Designing a minibinder against a Bacillota flavin reductase-like protein

A phenylalanine at the end of a helix is the landmark of this site on the target, a flavin reductase-like domain-containing protein from Bacillota. The binder is a helical miniprotein of 63 residues. Every structure and effect on binding described here comes from a structure prediction model, so treat each as a plausible guess and none as a measurement.

Target sequence: MEKTRVDFSKMYYGFPVFLVSFYDEKGVPNITTISSSYSLMDMVALGFGRKGFAINEIKKVKDFVINIPNRTMMEEIDFCGFASGRNVNKFEALNLTPVKSEVVNAPIINECLVAIECSLTDVIENDEYPHITNILAKIKGRCVAKELLDEEGHLIYESLDPVLYVGDSAKRAYRYTEKRTKNFSKAFLK

Starting binder: MTEKDEKIINKRVSELLAFGRKHKFNKEQIEDMIRNYLNNEADMFKDDDELERAYKRLIKRID

Here is the predicted structure of the unmutated complex.
Amino acid sequence: MEKTRVDFSKMYYGFPVFLVSFYDEKGVPNITTISSSYSLMDMVALGFGRKGFAINEIKKVKDFVINIPNRTMMEEIDFCGFASGRNVNKFEALNLTPVKSEVVNAPIINECLVAIECSLTDVIENDEYPHITNILAKIKGRCVAKELLDEEGHLIYESLDPVLYVGDSAKRAYRYTEKRTKNFSKAFLK
Amino acid sequence: MTEKDEKIINKRVSELLAFGRKHKFNKEQIEDMIRNYLNNEADMFKDDDELERAYKRLIKRID
């Protein structure tokens, strides 16, 4: 396959989009949209713009929830990514329902099918990347809608309908996953 | 900041102004939205001073 060099300052190649909810330092619930993450066991890593309101509040309050939206929540995804600061109550503006978490001091977005309850453990800032803050957090709990579980308590992964962020420095889009499931090897599962 | 990047920013800010009108944002809420956008695109700017100058120019478009 022939390739060409490109001058993109950044590129998004299918990052899952999350709605991160938290109480700010005044106890007011808020939401931000993020697209830079991974997790391993009970650890999650998140990337933020360093000057963002949400990351600077999370550094103070420590606790937050990762809520996984689907394609039916595109207005919420856009709104929570565009609107910023403590001057917009995003739960009220979007008619979303905050639910108190039992394991962290942060709200769950009731309308999302998955909630991952987190507590900040590490802030990683590198002077070479002055516009970026990375964090590590411990996953304290996971809640999933009952409709995402089969009769044996396993995820019905076709029902996880993640939204993917794709693009370059100039153009960005949201993409969806295909509903059909491909066969996979049982050898990896054990 | 390149002339191509400036055109991208100007077009995007027009979309943000329309978004603010749709959701009935006041001036402060629109200013916050523009600053959030520029901070997320900080790699388009030479330094923080250039970003701040762009911000001050762009918020004049609110009214």
């Amino acid at each position: 396959m022939e390739k060409t060099r490109v001058d993109f300052s950044k590129m998004y190649y299918g990052f899952p989009v999350f709605l991160v909810s938290f109480y700010d330092e005044k106890g007011v619930p808020n939401i931000t949209t993020i697209s830079s993450s991974y997790s391993l066991m009970d650890m999650v890593a998140l990337g933020f713009g360093r000057k963002g309101f949400a990351i600077n509040e999370i550094k103070k309050v420590k606790d937050f929830v990762i809520n996984i939206p689907n394609r039916t929540m595109m207005e919420e995804i856009d709104f929570c990514g565009f609107a910023s600061g403590r001057n917009v109550n995003k739960f009220e503006a979007l008619n979303l329902t905050p639910v108190k978490s039992e394991v962290v001091n942060a709200p769950i977005i009731n309308e999302c099918l998955v909630a991952i309850e987190c507590s900040l453990t590490d802030v990683i800032e590198n002077d070479e990347y002055p516009h970026i803050t990375n964090i590590l957090a411990k996953i304290k709990g996971r809640c999933v809608a009952k409709e995402l579980l089969d009769e044996e308590g396993h995820l019905i992964y076709e029902s996880l309908d993640p939204v993917l962020y794709v693009g370059d420095s100039a153009k960005r889009a949201y993409r969806y996953t295909e509903k059909r499931t491909k066969n996979f090897s049982k050898a990896f599962l054990k | 900041m390149t002339e191509k990047d400036e055109k991208i920013i100007n077009k995007r800010v027009s979309e943000l102004l329309a978004f603010g009108r749709k959701h009935k944002f006041n001036k402060e809420q629109i200013e916050d939205m523009i600053r959030n956008y520029l901070n997320n695109e900080a790699d388009m700017f030479k330094d923080d001073d250039e970003l701040e100058r762009a911000y001050k120019r762009l918020i004049k478009r609110i009214d």

That landmark is target Phe82, and binder Arg12, Leu16, Phe19 and Met33 gather around it at the start. The binder's second helix runs from the target loop carrying Asn87 and Val88 toward the basic target residues Lys10 and Arg172. Each mutant is made from the best design so far, the baseline, and compared with it.

K11R changes a lysine in the binder's first helix that has no steady contact with the target. The replacement is predicted to be neutral. Arginine finds no partner either, and keeping the same charge away from the interface presumably changes little.

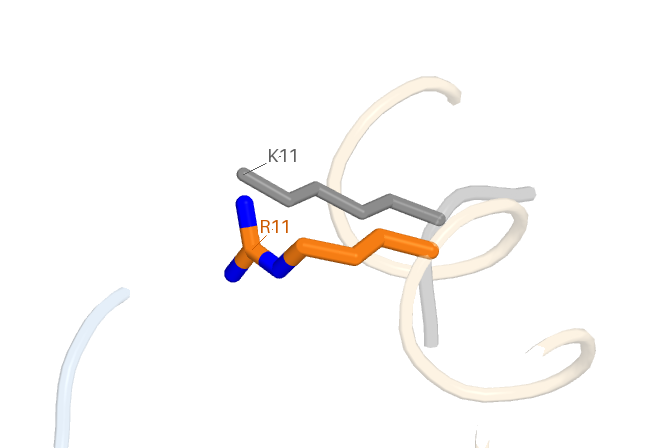
The K11R replacement, with the old side chain in gray and the new one in orange; target residues, blue in the close-ups, are too distant to be drawn here. In every panel, a dashed line is a polar contact in that particular model; only those that persist from model to model count as bonds in the text.

Q29K replaces a second-helix glutamine that hydrogen bonds to the backbone of target Asn87 and rests against Asn87 and Val88. The mutant is disfavored by the calculation, so Gln29 stays. It cannot be placed reliably on the target, leaving no new contacts to interpret. Possibly a longer, charged side chain cannot reproduce the fit of the amide against this loop.

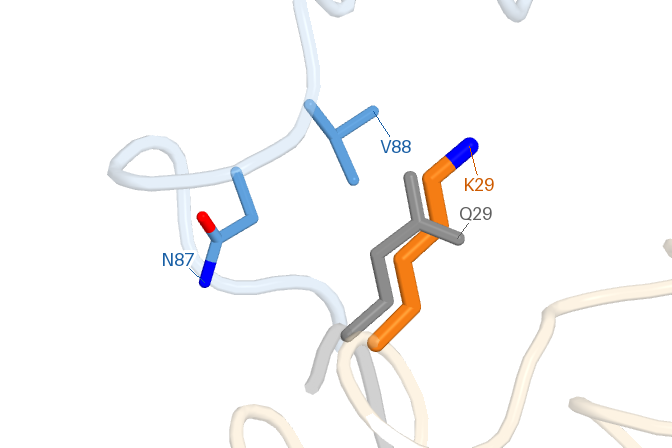
Q29K with target Asn87 and Val88.

M44F alters a second-helix methionine that only grazes target Ser169. Predicted affinity is essentially unchanged, and the baseline stands. Phenylalanine makes the same glancing contact, which suggests that there is little here for a ring to lie against.

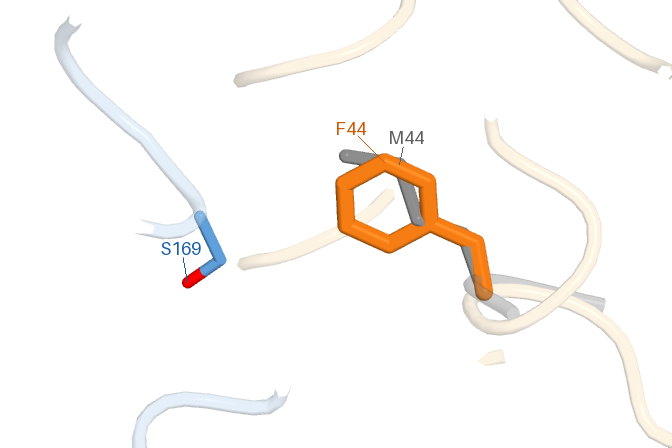
M44F beside target Ser169.

In N39Y, the outgoing asparagine sits on the second helix against target Lys51. The mutant performs about like the baseline in silico and is not kept. Tyrosine hydrogen bonds to Lys51 and contacts both it and target His131, while binder Asp48 trades its salt bridge with Lys51 for a hydrogen bond to His131. The gains and the loss may simply cancel.

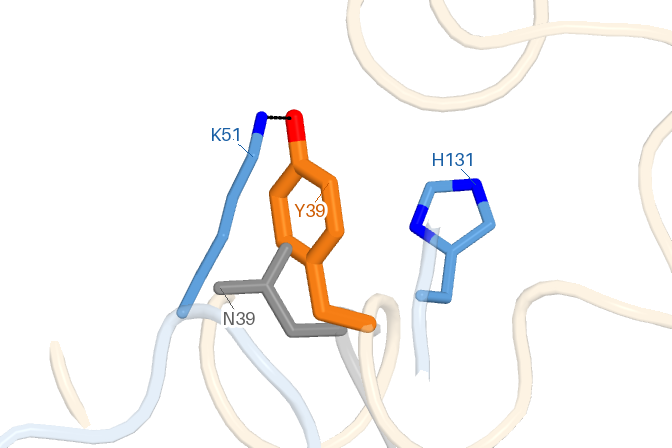
N39Y with target Lys51 and His131.

E28K reverses the charge of a second-helix glutamate that leans on target Asn87. The calculation has no real preference, so glutamate remains. Lysine only brushes Asn87, implying that neither this contact nor the sign of the charge matters much.

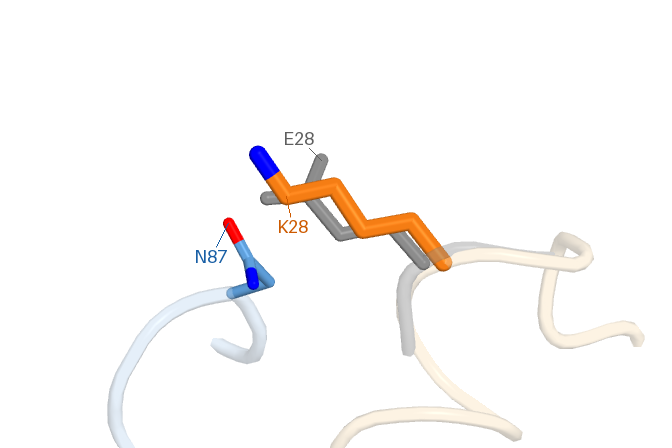
E28K next to target Asn87.

One turn along, D32H replaces an aspartate that hydrogen bonds to target Asn87. Predicted affinity decreases, and the mutant is dropped. No dependable bound arrangement emerges, so the reason is uncertain, but a bulkier, mostly neutral ring may be a poor substitute for a compact carboxylate accepting that bond.

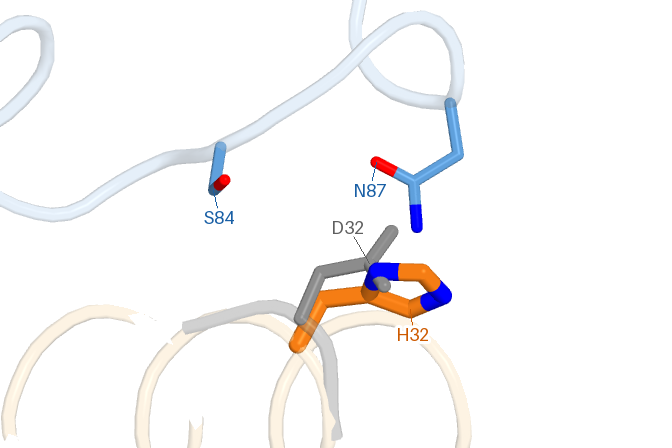
D32H with target Ser84 and Asn87.

N36K changes a second-helix asparagine that hydrogen bonds to the backbone of target Gly81 and Phe82. This mutant outperforms the starting design in silico and becomes the baseline. Lys36 hydrogen bonds to the backbone of target Cys80, Gly81 and Ala83 and lies against Ser84. The target helix ends here, and the last turn of a helix typically exposes carbonyl oxygens that suit a positive ammonium group. Lysine probably caps that turn, gaining enough to outweigh the like charge of nearby target Lys90.

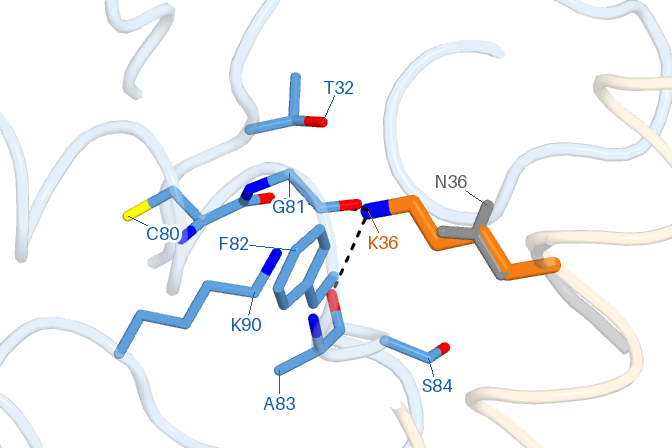
N36K among target Thr32, Cys80, Gly81, Phe82, Ala83, Ser84 and Lys90.

With Lys36 in place, E6L swaps out a first-helix glutamate that has no lasting target contact. The effect is predicted to be neutral, and it is not carried forward. Leucine also stays clear of the target. A salt bridge appears elsewhere, between binder Asp32 and target Arg86, without evident benefit.

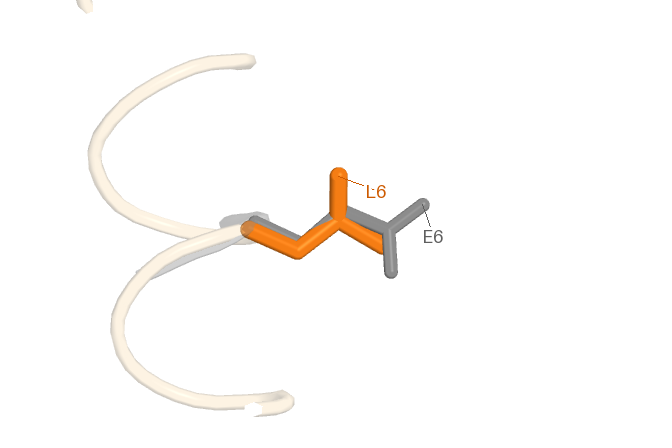
E6L, with no target residue near enough to draw.

M33G removes a second-helix side chain that presses on target Phe82. The replacement is predicted to be deleterious, so methionine is retained. Glycine hardly reaches the ring, and the surrounding contacts shift. Binder Phe19, Lys22 and Phe25 pick up target Asp78, Glu75 and Phe82, respectively, while binder Phe25, Gln29 and Lys36 lose their packing against Val88, Asn87 and Ser84. The likely cost is lost hydrophobic cover for Phe82, perhaps compounded by glycine's tendency to loosen a helix.

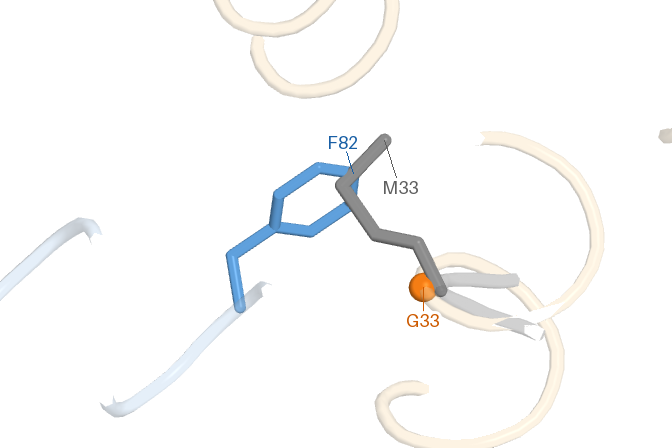
M33G beside target Phe82.

H23F exchanges a first-helix histidine that rests on target Phe79. Predicted affinity stays about level, and the baseline keeps its histidine. The new ring contacts target Glu75 as well as Phe79. Binder Lys22 gains a salt bridge to Glu75 and binder Asp43 settles against target Ser9, but Lys36 loses its contact with target Ser84. Either ring appears adequate here.

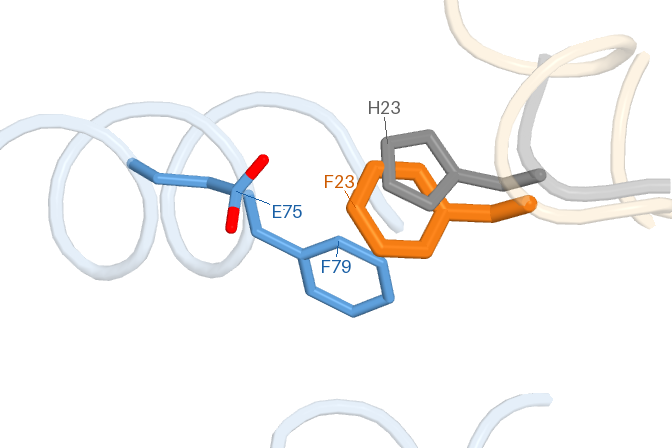
H23F with target Glu75 and Phe79.

K36L replaces the lysine that bonds to the backbone of target Cys80, Gly81 and Ala83 and touches Ser84. Predicted affinity decreases sharply, and Lys36 stays. Leucine only skims the target from Gly81 to Ser84, and new salt bridges from binder Glu28 and Asp32 to target Arg86 do not compensate. Asparagine and lysine can both donate side-chain hydrogen bonds to this backbone, whereas leucine cannot. The position therefore seems to need a donor, preferably a long, positive one.

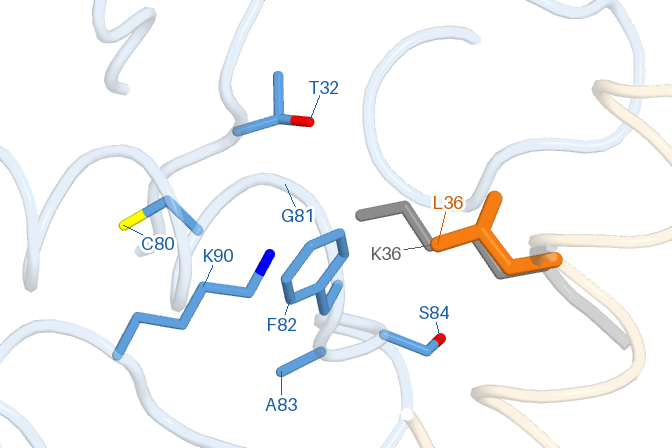
K36L with target Thr32, Lys90 and the stretch from Cys80 to Ser84.

D43S takes away a second-helix aspartate that hydrogen bonds to target Ser9 and lies against target Lys10 in a salt bridge. The calculation treats the mutant and the baseline as roughly equal, so nothing is adopted. Serine loses those interactions and makes only a faint contact with target His131. The contacts do not explain this tolerance, although salt bridges exposed to water often contribute little.

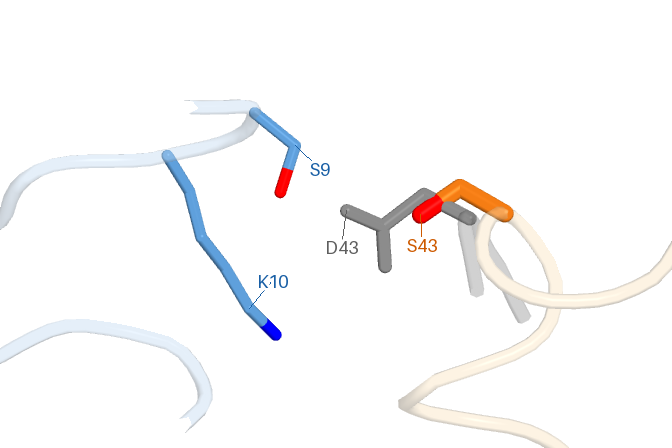
D43S with target Ser9 and Lys10.

A18E puts a charge on the first helix in place of an alanine with no stable target contact. It is predicted to be neutral and is set aside. Glutamate does not engage the target either. Binder Lys36 again loses its contact with target Ser84, suggesting that this is a minor part of what the lysine contributes.

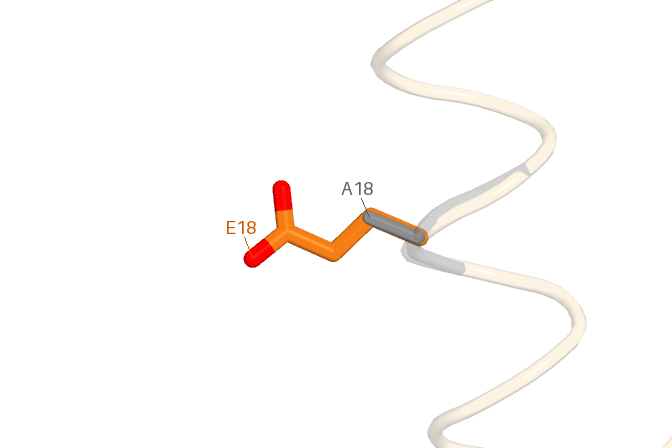
A18E, with no target residue within drawing distance.

F19L trims a first-helix phenylalanine that sits against target Phe79 and Phe82. The mutant is strongly favored by the calculation and becomes the baseline, with Lys36 retained. Leu19 keeps only the Phe82 contact, while binder His23 now also reaches Phe82 and binder Asp32 rests against target Arg86. A smaller hydrophobic side chain may let the helix seat more comfortably around the target ring, though the contacts alone do not account for so large a gain.

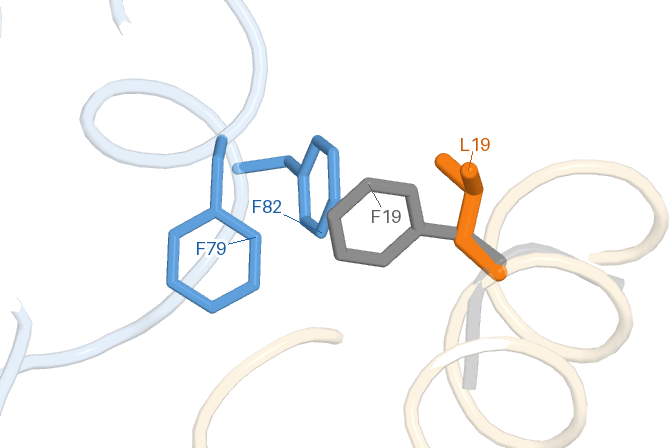
F19L with target Phe79 and Phe82.

Q29S shortens the glutamine that bonds to the backbone of target Asn87 and lies along Asn87 and Val88. The mutant underperforms the baseline in silico by a wide margin and is discarded. Serine scarcely reaches either residue, and a new contact between binder Phe25 and target Phe82 does not make up the loss. Since lysine is also disfavored here, the loop probably calls for glutamine's particular combination of reach and hydrogen bonding.

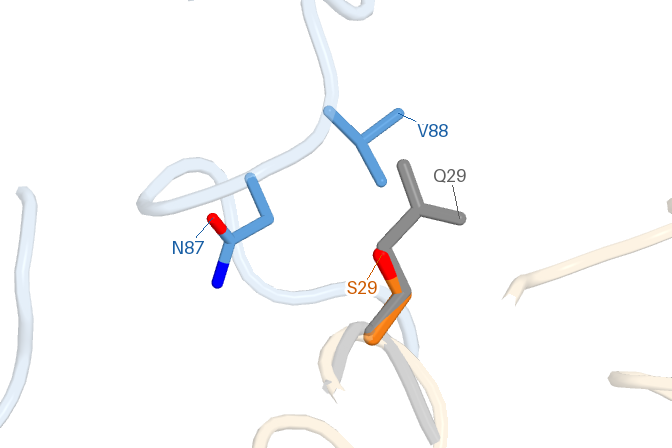
Q29S with target Asn87 and Val88.

The best design overall is F19L/N36K, which far outperforms the start in silico and has a confidently predicted interface.

Final binder: MTEKDEKIINKRVSELLALGRKHKFNKEQIEDMIRKYLNNEADMFKDDDELERAYKRLIKRID

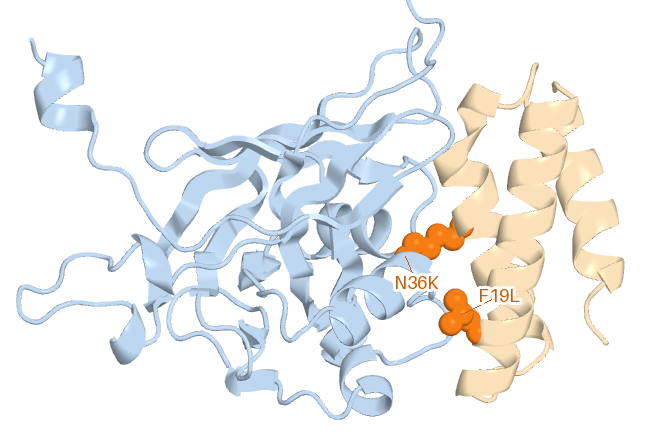
The whole final complex, with the target in pale blue, the binder in pale orange, and the changed side chains, Leu19 and Lys36, as orange spheres.

The predictions favor a binder that surrounds target Phe82 with well-fitted, largely hydrophobic side chains: Leu16, Leu19, His23 and Met33, with Phe25 covering target Phe79, Ala83 and Val88 alongside. Leucine is much preferred to phenylalanine at binder position 19, while position 23 accepts histidine or phenylalanine, at least alongside Phe19. The predictions also favor specific polar groups on the second helix: lysine at 36 for the backbone at the end of the target helix, glutamine at 29 for the backbone of target Asn87, and aspartate at 32 to hydrogen bond with that same asparagine.

The replacements to avoid, by these calculations, are glycine at 33, a nonpolar residue such as leucine at 36, lysine or serine at 29, and histidine at 32. Binder positions 6, 11, 18, 28, 39, 43 and 44 each tolerate the one replacement tried, and the salt bridges from binder Glu41 to target Lys10 and Arg172 remain untested. Among the positions explored, predicted affinity depends most on fitting around target Phe82 and satisfying the backbone and loop beside it.